# A nanobody against the strands and loops of N-acetylglutamate synthase

The surface this nanobody covers is a patch of β-strands edged by loops, where exposed hydrophobic side chains lie among lysines, arginines and a few acids. It belongs to a bacterial N-acetylglutamate synthase, and the sequence here may be just one domain of the enzyme.

Target sequence: MQYDLEGKMFRLVSATSNGQVDENTIFKYHQNGIRVWAEYSGGAILVGHLVATQNHDGSLEMLYHHIAENNQIMYGKCHSIPSRNKDGKLRFEEHWEWLSGDCSQGQSTILEL

Starting nanobody: EVQLVESGGGLVQTGGSLRLSCTASGSISKFFIMGWYRQVPGTQYELVAGIISSGNTFYEDSVKGRFTISRDNAKNTLYLQMNSLKPEDTGMYYCAGEDRNDEDSSWGQGTQVTVSS

Modelled complex:
């Protein structure tokens, strides 16, 4: 699947209860070739960053970290699967795992703004 | 279904200002997020600015500091104040709203903005 993330912004649509990103968090993505990075903040997230590489099928292999509201530092990894909604906006199904805290796994969906 | 109608577009010289309005046929409070998008024919839609139900706003980098989005729930209207306009701001501007889960969305028909040098 082909796409260009440079300058695109995303919001959370849904997440399992063990996530920390909420409906007020905005992601701002950048891309140069297969190299992807983003900043995110808002809601429970004070400051967040991620880096990823894009696979041939358009999926992303990602590491993320952020400072949450209580000044907790959390980090993890994520495999993101792209699709498009009915309006043609990019959508990522996020399969993530905490590498801090309880080390649990979760899922979320983010949608291009 | 809520219908959205944009107005306020037109022809303006570089450095000028325009204020776009998007009037809804029903309550805009149903939308978790509303935004302004723009498109030059043959290209993909580009988010210009958005506002979520909490009141937080966000902007594409090229318009930050020049454009301001706001909403008035009592008037069921979304606004975009565009200052210091540049030729690259030329395009068809669309108002859109969607619910929290992206299960229902509404798009207007667009209003043309043309910025001459």
């Amino acid at each position: 699947m082909q796409y260009d993330l440079e300058g695109k912004m995303f919001r959370l649509v849904s997440a399992t209860s063990n996530g920390q990103v909420d409906e007020n968090t905005i992601f701002k993505y950048h891309q140069n070739g297969i190299r992807v990075w983003a900043e995110y903040s808002g809601g429970a997230i004070l400051v967040g960053h991620l880096v990823a590489t894009q696979n041939h099928d358009g999926s992303l292999e990602m590491l993320y970290h952020h400072i949450a509201e209580n000044n907790q530092i959390m980090y993890g990894k994520c495999h993101s699967i792209p699709s498009r909604n009915k309006d043609g906006k990019l959508r990522f199904e996020e399969h993530w795992e905490w590498l801090s805290g309880d080390c649990s796994q979760g899922q979320s969906t983010i949608l291009e703004l | 279904e809520v219908q959205l109608v944009e107005s306020g577009g037109g022809l303006v010289q570089t450095g000028g200002s325009l204020r776009l309005s998007c009037t809804a046929s029903g309550s805009i409070s149903k939308f978790f997020i509303m935004g302004w998008y723009r498109q030059v024919p043959g290209t993909q839609y580009e988010l210009v600015a958005g506002i979520i139900s909490s009141g937080n706003t966000f902007y594409e980098d090229s318009v930050k500091g020049r454009f301001t989005i706001s909403r008035d729930n009592a008037k069921n209207t979304l606004y975009l104040q565009m200052n210091s306009l540049k030729p690259e701001d030329t395009g068809m501007y669309y108002c859109a709203g969607e619910d929290r889960n992206d299960e229902d969305s509404s798009w207007g028909q667009g209003t043309q903005v043309t910025v001459s040098s």

All structures and outcomes here are computed predictions, with no experimental check. Residues are numbered sequentially along each chain, not by an antibody scheme.

At the start, the binder's CDR3 runs past the target's R11, hydrogen bonding to it through the backbone at D99 and R100, while the binder's E98 pairs with the target's R11 and K89. CDR1 and CDR2 meet the target loop carrying E23 and N24. The binder's Y37, L47 and F58 gather around the target's L113, and its D61 pairs with the target's K28. Each round makes one edit to the working design, the best so far, and is judged against it.

## CDR3 beside the target's R11 and E23

The first edit is R100K in CDR3, and it comes out ahead in the prediction. Like arginine, lysine makes a backbone hydrogen bond to the target's R11 and a salt bridge with its E23, but it also packs against E23.

Further along the loop, the binder's D102 trades its contacts with the target's N85 and L111 for a backbone hydrogen bond to R11, and the binder's E103 picks up the target's R91 and L111. The slimmer side chain may let CDR3 settle better while keeping its charge partner. R100K joins the working design.

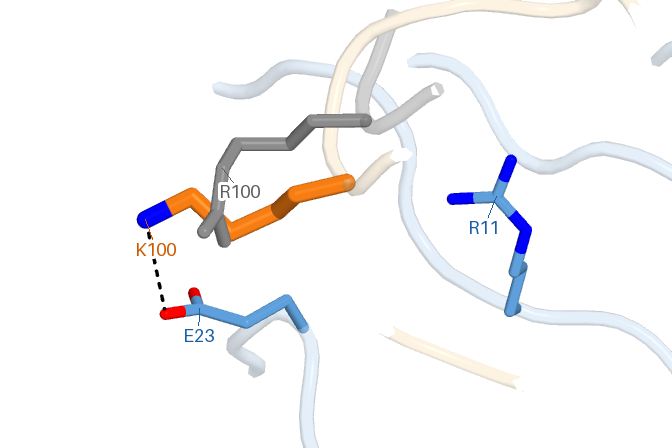
R100K beside the target's R11 and E23, with the old side chain in gray, the new one in orange and target residues in blue. Here and below, any dashes link polar atoms that lie close in one sampled model; the text follows the consensus of the predictions, so the two can differ.

With K100D at the same position, predicted affinity falls sharply. Aspartate keeps none of lysine's contacts with the target's R11 and E23, and the binder's D102 loses its backbone bond to R11 too. A short acid offered to a glutamate probably unsettles this whole stretch of loop. Lysine stays.

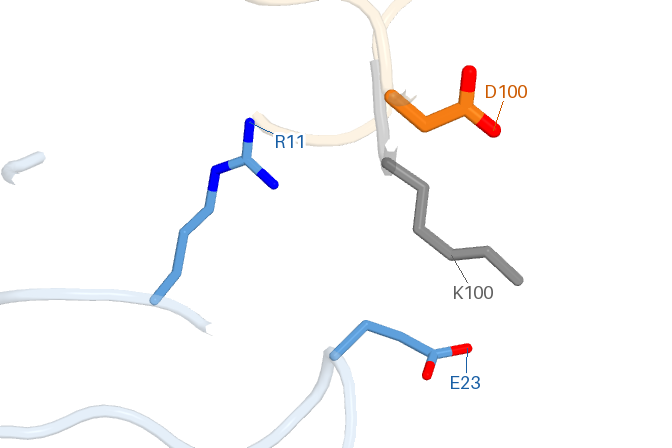
K100D with the target's R11 and E23.

## The hydrophobic patch and the E23–N24 loop

F58L, in CDR2, leaves the prediction about level. Phenylalanine lies against the target's M9, I26 and L113, whereas leucine keeps M9 and I26 but lets go of L113. Meanwhile the binder's Y37 gains a hydrogen bond to the target's K89. A smaller hydrophobic side chain seems adequate here, but with no advantage, F58 is retained.

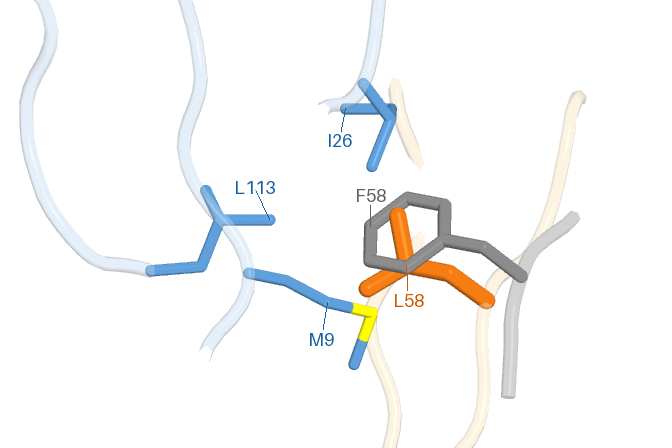
F58L with the target's M9, I26 and L113.

In CDR1, F32Y comes out behind in the prediction. In the working design, phenylalanine rests on the target's E23 and N24. Tyrosine still packs against E23, and adds hydrogen bonds to the backbone of both residues and to N24 itself. The contacts alone do not explain the loss, though the longer ring system may be awkward to seat. The edit is dropped.

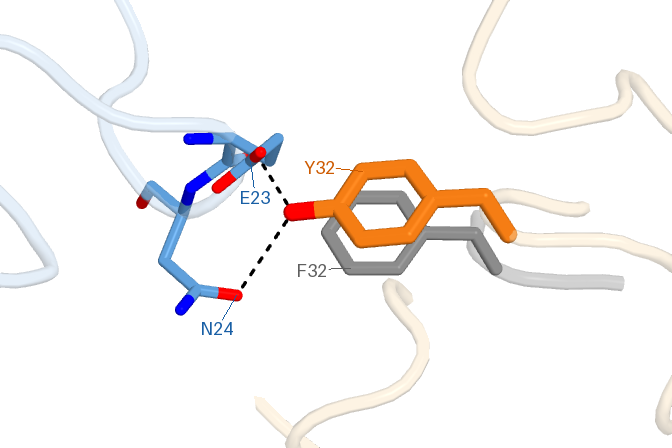
F32Y with the target's E23 and N24.

## CDR3 along the target's N85–R91 stretch

Shortening a CDR3 acid with E103D makes little difference to predicted affinity. Glutamate hydrogen bonds to the target's N85, pairs with R91 and packs on L111, while aspartate only grazes K86.

The binder's I33 also leaves the target's L113, its D102 loses the bond to R11, and its D104 loses a salt bridge with K86. In exchange, the binder's F32 meets R11 and its Y37 packs and hydrogen bonds with K89. These new contacts may offset the losses. E103 remains.

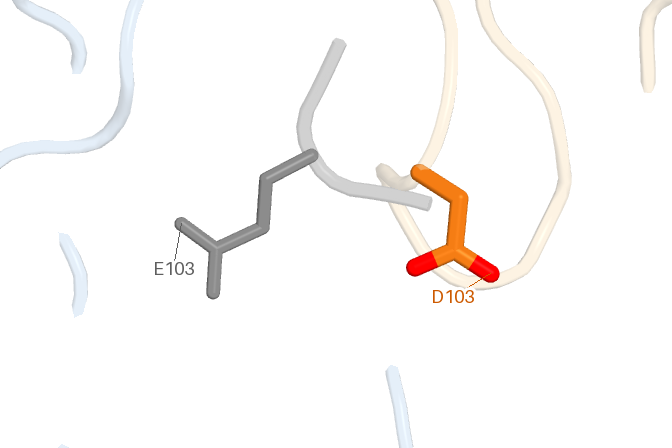
E103D, with the old binder laid onto the new pose and no target residue close enough to draw.

The next round tries S105Y, and predicted affinity falls. The CDR3 serine hydrogen bonds to the target's K89, whereas tyrosine merely packs against it. The binder's E98 loses its salt bridge with that lysine, and D99 and K100 lose their backbone bonds to the target's R11. The large ring apparently pushes CDR3 out of position, and serine is kept.

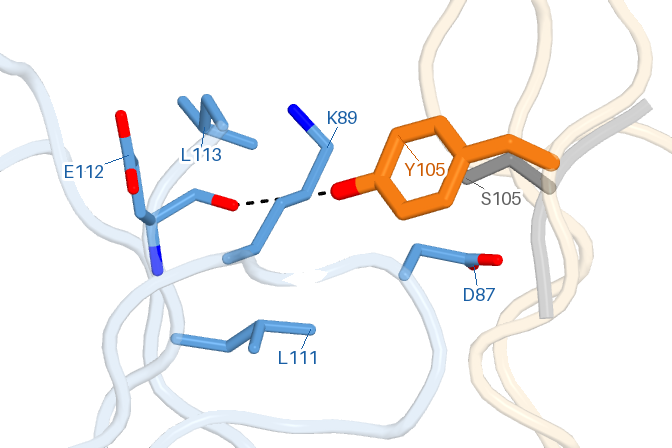
S105Y with the target's D87, K89, L111, E112 and L113.

D102Y, also in CDR3, lands far behind in the prediction. Aspartate at this position makes a backbone hydrogen bond to the target's R11. With tyrosine, the binder has no reliable modelled placement, so there are no new contacts to interpret. The loop may need a small or acidic residue here, but this round cannot say which. D102 stays.

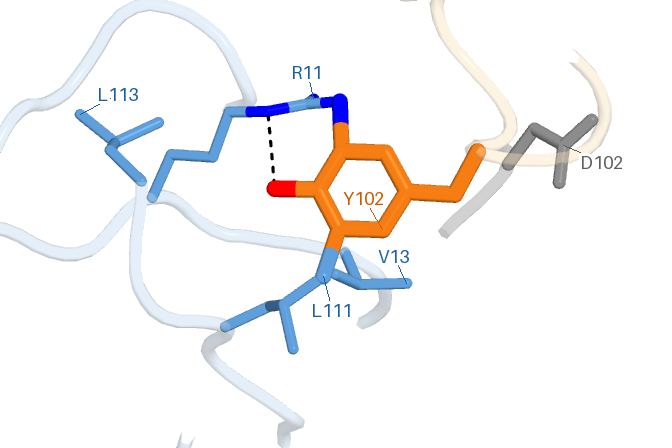
D102Y with the target's R11, V13, L111 and L113.

## CDR1, CDR2 and CDR3 around the rim

Back in CDR1, F32L lowers predicted affinity. Leucine holds on to the target's E23 but loses phenylalanine's contact with N24. A branched side chain may lie less well on this loop than a flat ring does, and the edit is set aside.

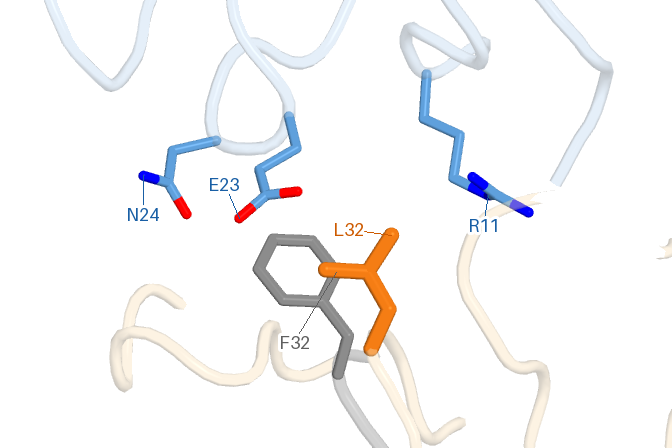
F32L with the target's R11, E23 and N24.

S105H also trails the working design in the prediction. Serine's hydrogen bond to the target's K89 disappears, and histidine only brushes D87. The binder's D102 loses its backbone bond to the target's R11 as well. As with tyrosine, a ring seems too bulky for this part of CDR3, so serine remains.

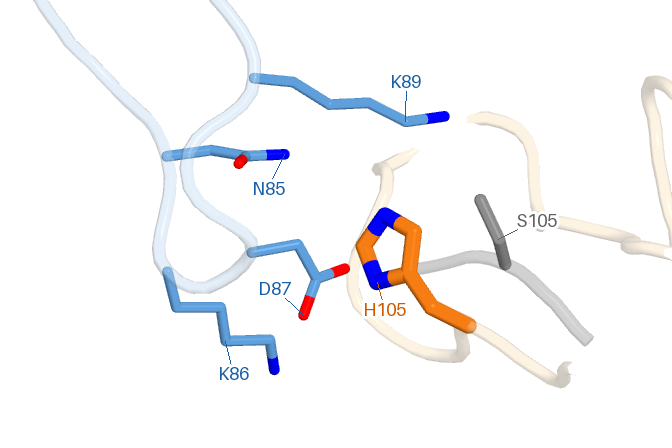
S105H with the target's N85, K86, D87 and K89.

For S53N in CDR2, the prediction is essentially unchanged. Neither serine nor asparagine makes a lasting contact with the target, which is probably why the swap matters so little. It is not carried forward.

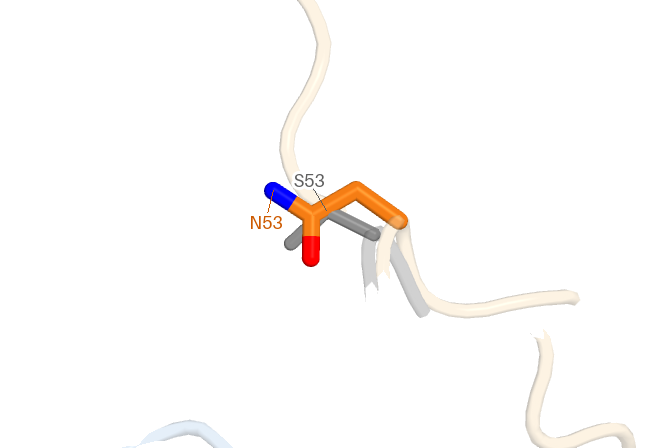
S53N, with no target residue near enough to be drawn.

Predicted affinity falls with F32M. Methionine, like leucine, packs on the target's E23 without reaching N24, and the binder's D102 again loses its bond to the target's R11. Hydrophobicity alone does not appear to be what this CDR1 position needs. Phenylalanine is kept.

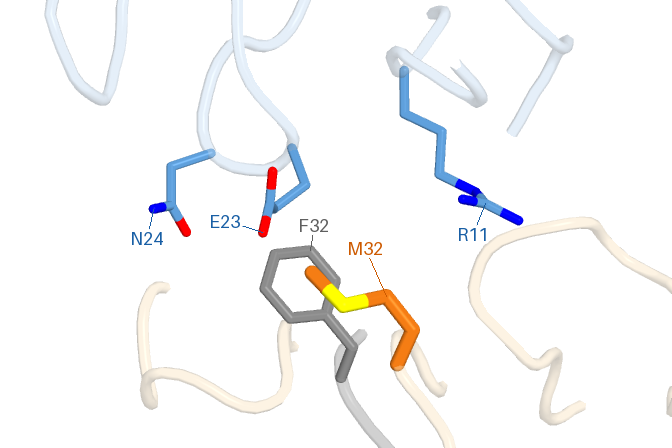
F32M with the target's R11, E23 and N24.

An acid in CDR3, S105E, comes out behind in the prediction. Glutamate replaces serine's hydrogen bond to the target's K89 with a salt bridge, but also brings its charge close to the target's D87. The binder's F32 gains contact with R11, while its D102 loses the backbone bond there. Repulsion and extra length plausibly outweigh the new charge pair, and the edit is discarded.

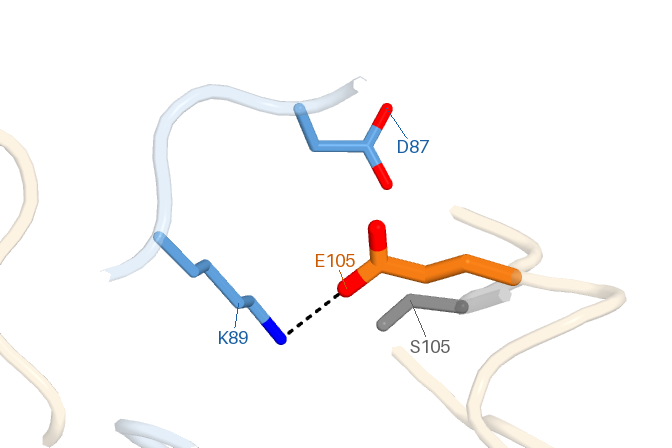
S105E with the target's D87 and K89.

S54T neither raises nor lowers predicted affinity appreciably. In the working design this CDR2 serine only skims the target's N24, and threonine does the same. The added methyl seems to find nothing to pack against, so S54 stays.

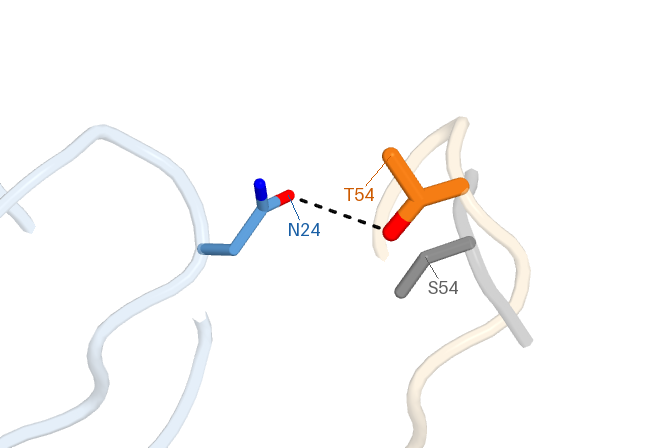
S54T with the target's N24.

## CDR3 facing the target's K86, K89 and R91

Removing a charge with E103L gives a near tie in the prediction. Glutamate's contacts with the target's N85, R91 and L111 give way to a glancing touch on K86. The rest rearranges just as it does with aspartate: the binder's F32 and Y37 gain contacts, while I33, D102 and D104 lose them.

Since an acid and a hydrophobe behave alike, glutamate's contacts look specific to it but dispensable overall. The working design keeps E103.

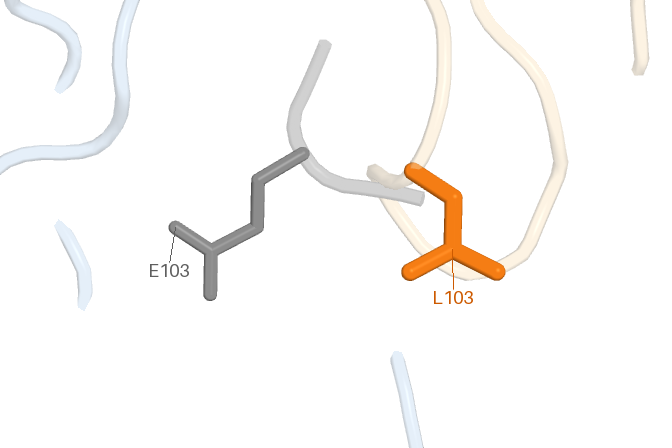
E103L, with the old binder superposed on the new pose and no target residue within drawing range.

With S105T, predicted affinity rises. Threonine preserves serine's hydrogen bond to the target's K89, and the binder's E103 gains a backbone hydrogen bond to the target's N85. Unlike tyrosine, histidine and glutamate, threonine keeps a hydroxyl close to the main chain, and its β-branch may steady the loop. S105T enters the working design.

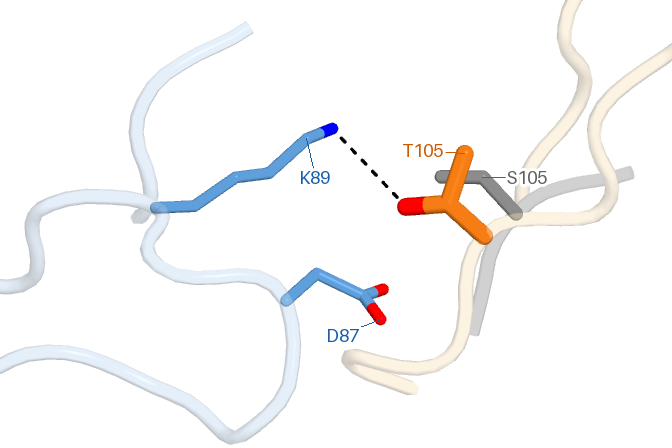
S105T with the target's D87 and K89.

## CDR1 and CDR2 at the target's E23 and N24

F32H comes out ahead in the prediction. Histidine gives up phenylalanine's packing on the target's N24, but stays against E23 and hydrogen bonds to its backbone.

Leucine and methionine also lose N24, with no hydrogen bond in return, while tyrosine makes such bonds from a longer side chain and still falls behind. A compact polar ring therefore seems the best fit, although only histidine is tried with T105 present. F32H is carried forward.

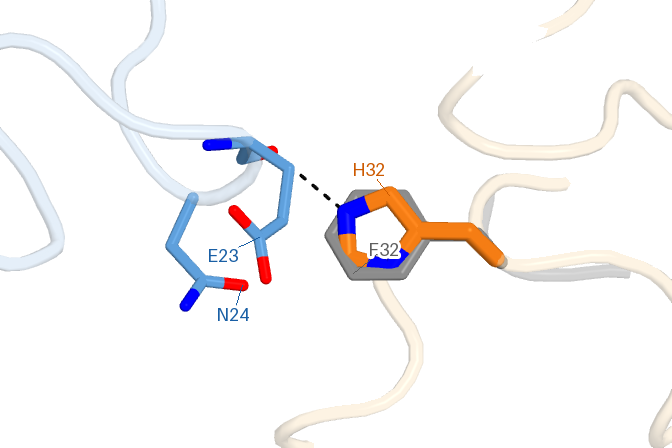
F32H with the target's E23 and N24.

In CDR2, I52S brings a large fall in predicted affinity. Isoleucine packs against the target's N24, which serine scarcely reaches. Over in CDR3, the binder's D99 and K100 lose their backbone bonds to the target's R11. The isoleucine's bulk probably helps set how the whole nanobody sits, and I52 is retained.

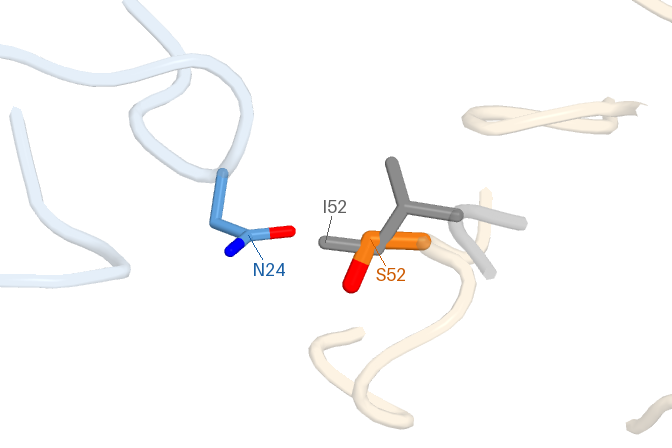
I52S with the target's N24.

## What this surface wants

The best design carries R100K, S105T and F32H. It is far ahead of the starting nanobody in the prediction, and its interface is modelled with confidence.

Final nanobody: EVQLVESGGGLVQTGGSLRLSCTASGSISKFHIMGWYRQVPGTQYELVAGIISSGNTFYEDSVKGRFTISRDNAKNTLYLQMNSLKPEDTGMYYCAGEDKNDEDTSWGQGTQVTVSS

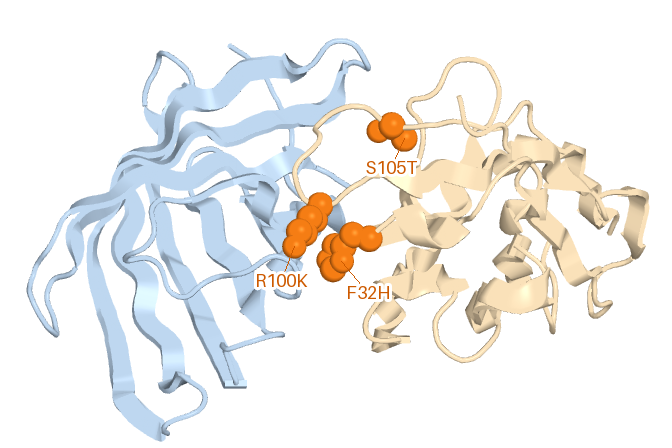
The final complex, with the target in pale blue, the binder in pale orange and side chains that differ from the start as orange spheres.

The predictions favor a CDR3 that holds the target's R11 through backbone hydrogen bonds at binder positions 99, 100 and 102, with E98 pairing with the target's R11 and K89. Binder position 100 needs a positive side chain for the target's E23, preferably lysine. Position 105 does best with a small hydroxyl for the target's K89, threonine over serine.

At the target's E23–N24 loop, the predictions favor a compact ring at binder position 32, ideally histidine, and isoleucine's bulk at 52. The target's M9, I26 and L113 are covered by the binder's I33, Y37, L47 and F58, of which the last can be leucine at little predicted cost. Binder positions 53, 54 and 103 tolerate the edits tried.

The binder edits that the predictions most disfavor are an acid at 100, tyrosine at 102 and shrinking 52 to serine. They also argue against rings or glutamate at 105, and against tyrosine or aliphatic side chains at 32. An added hydrogen bond or salt bridge is no guarantee of a predicted gain on this surface, especially if it costs CDR3 its hold on the target's R11.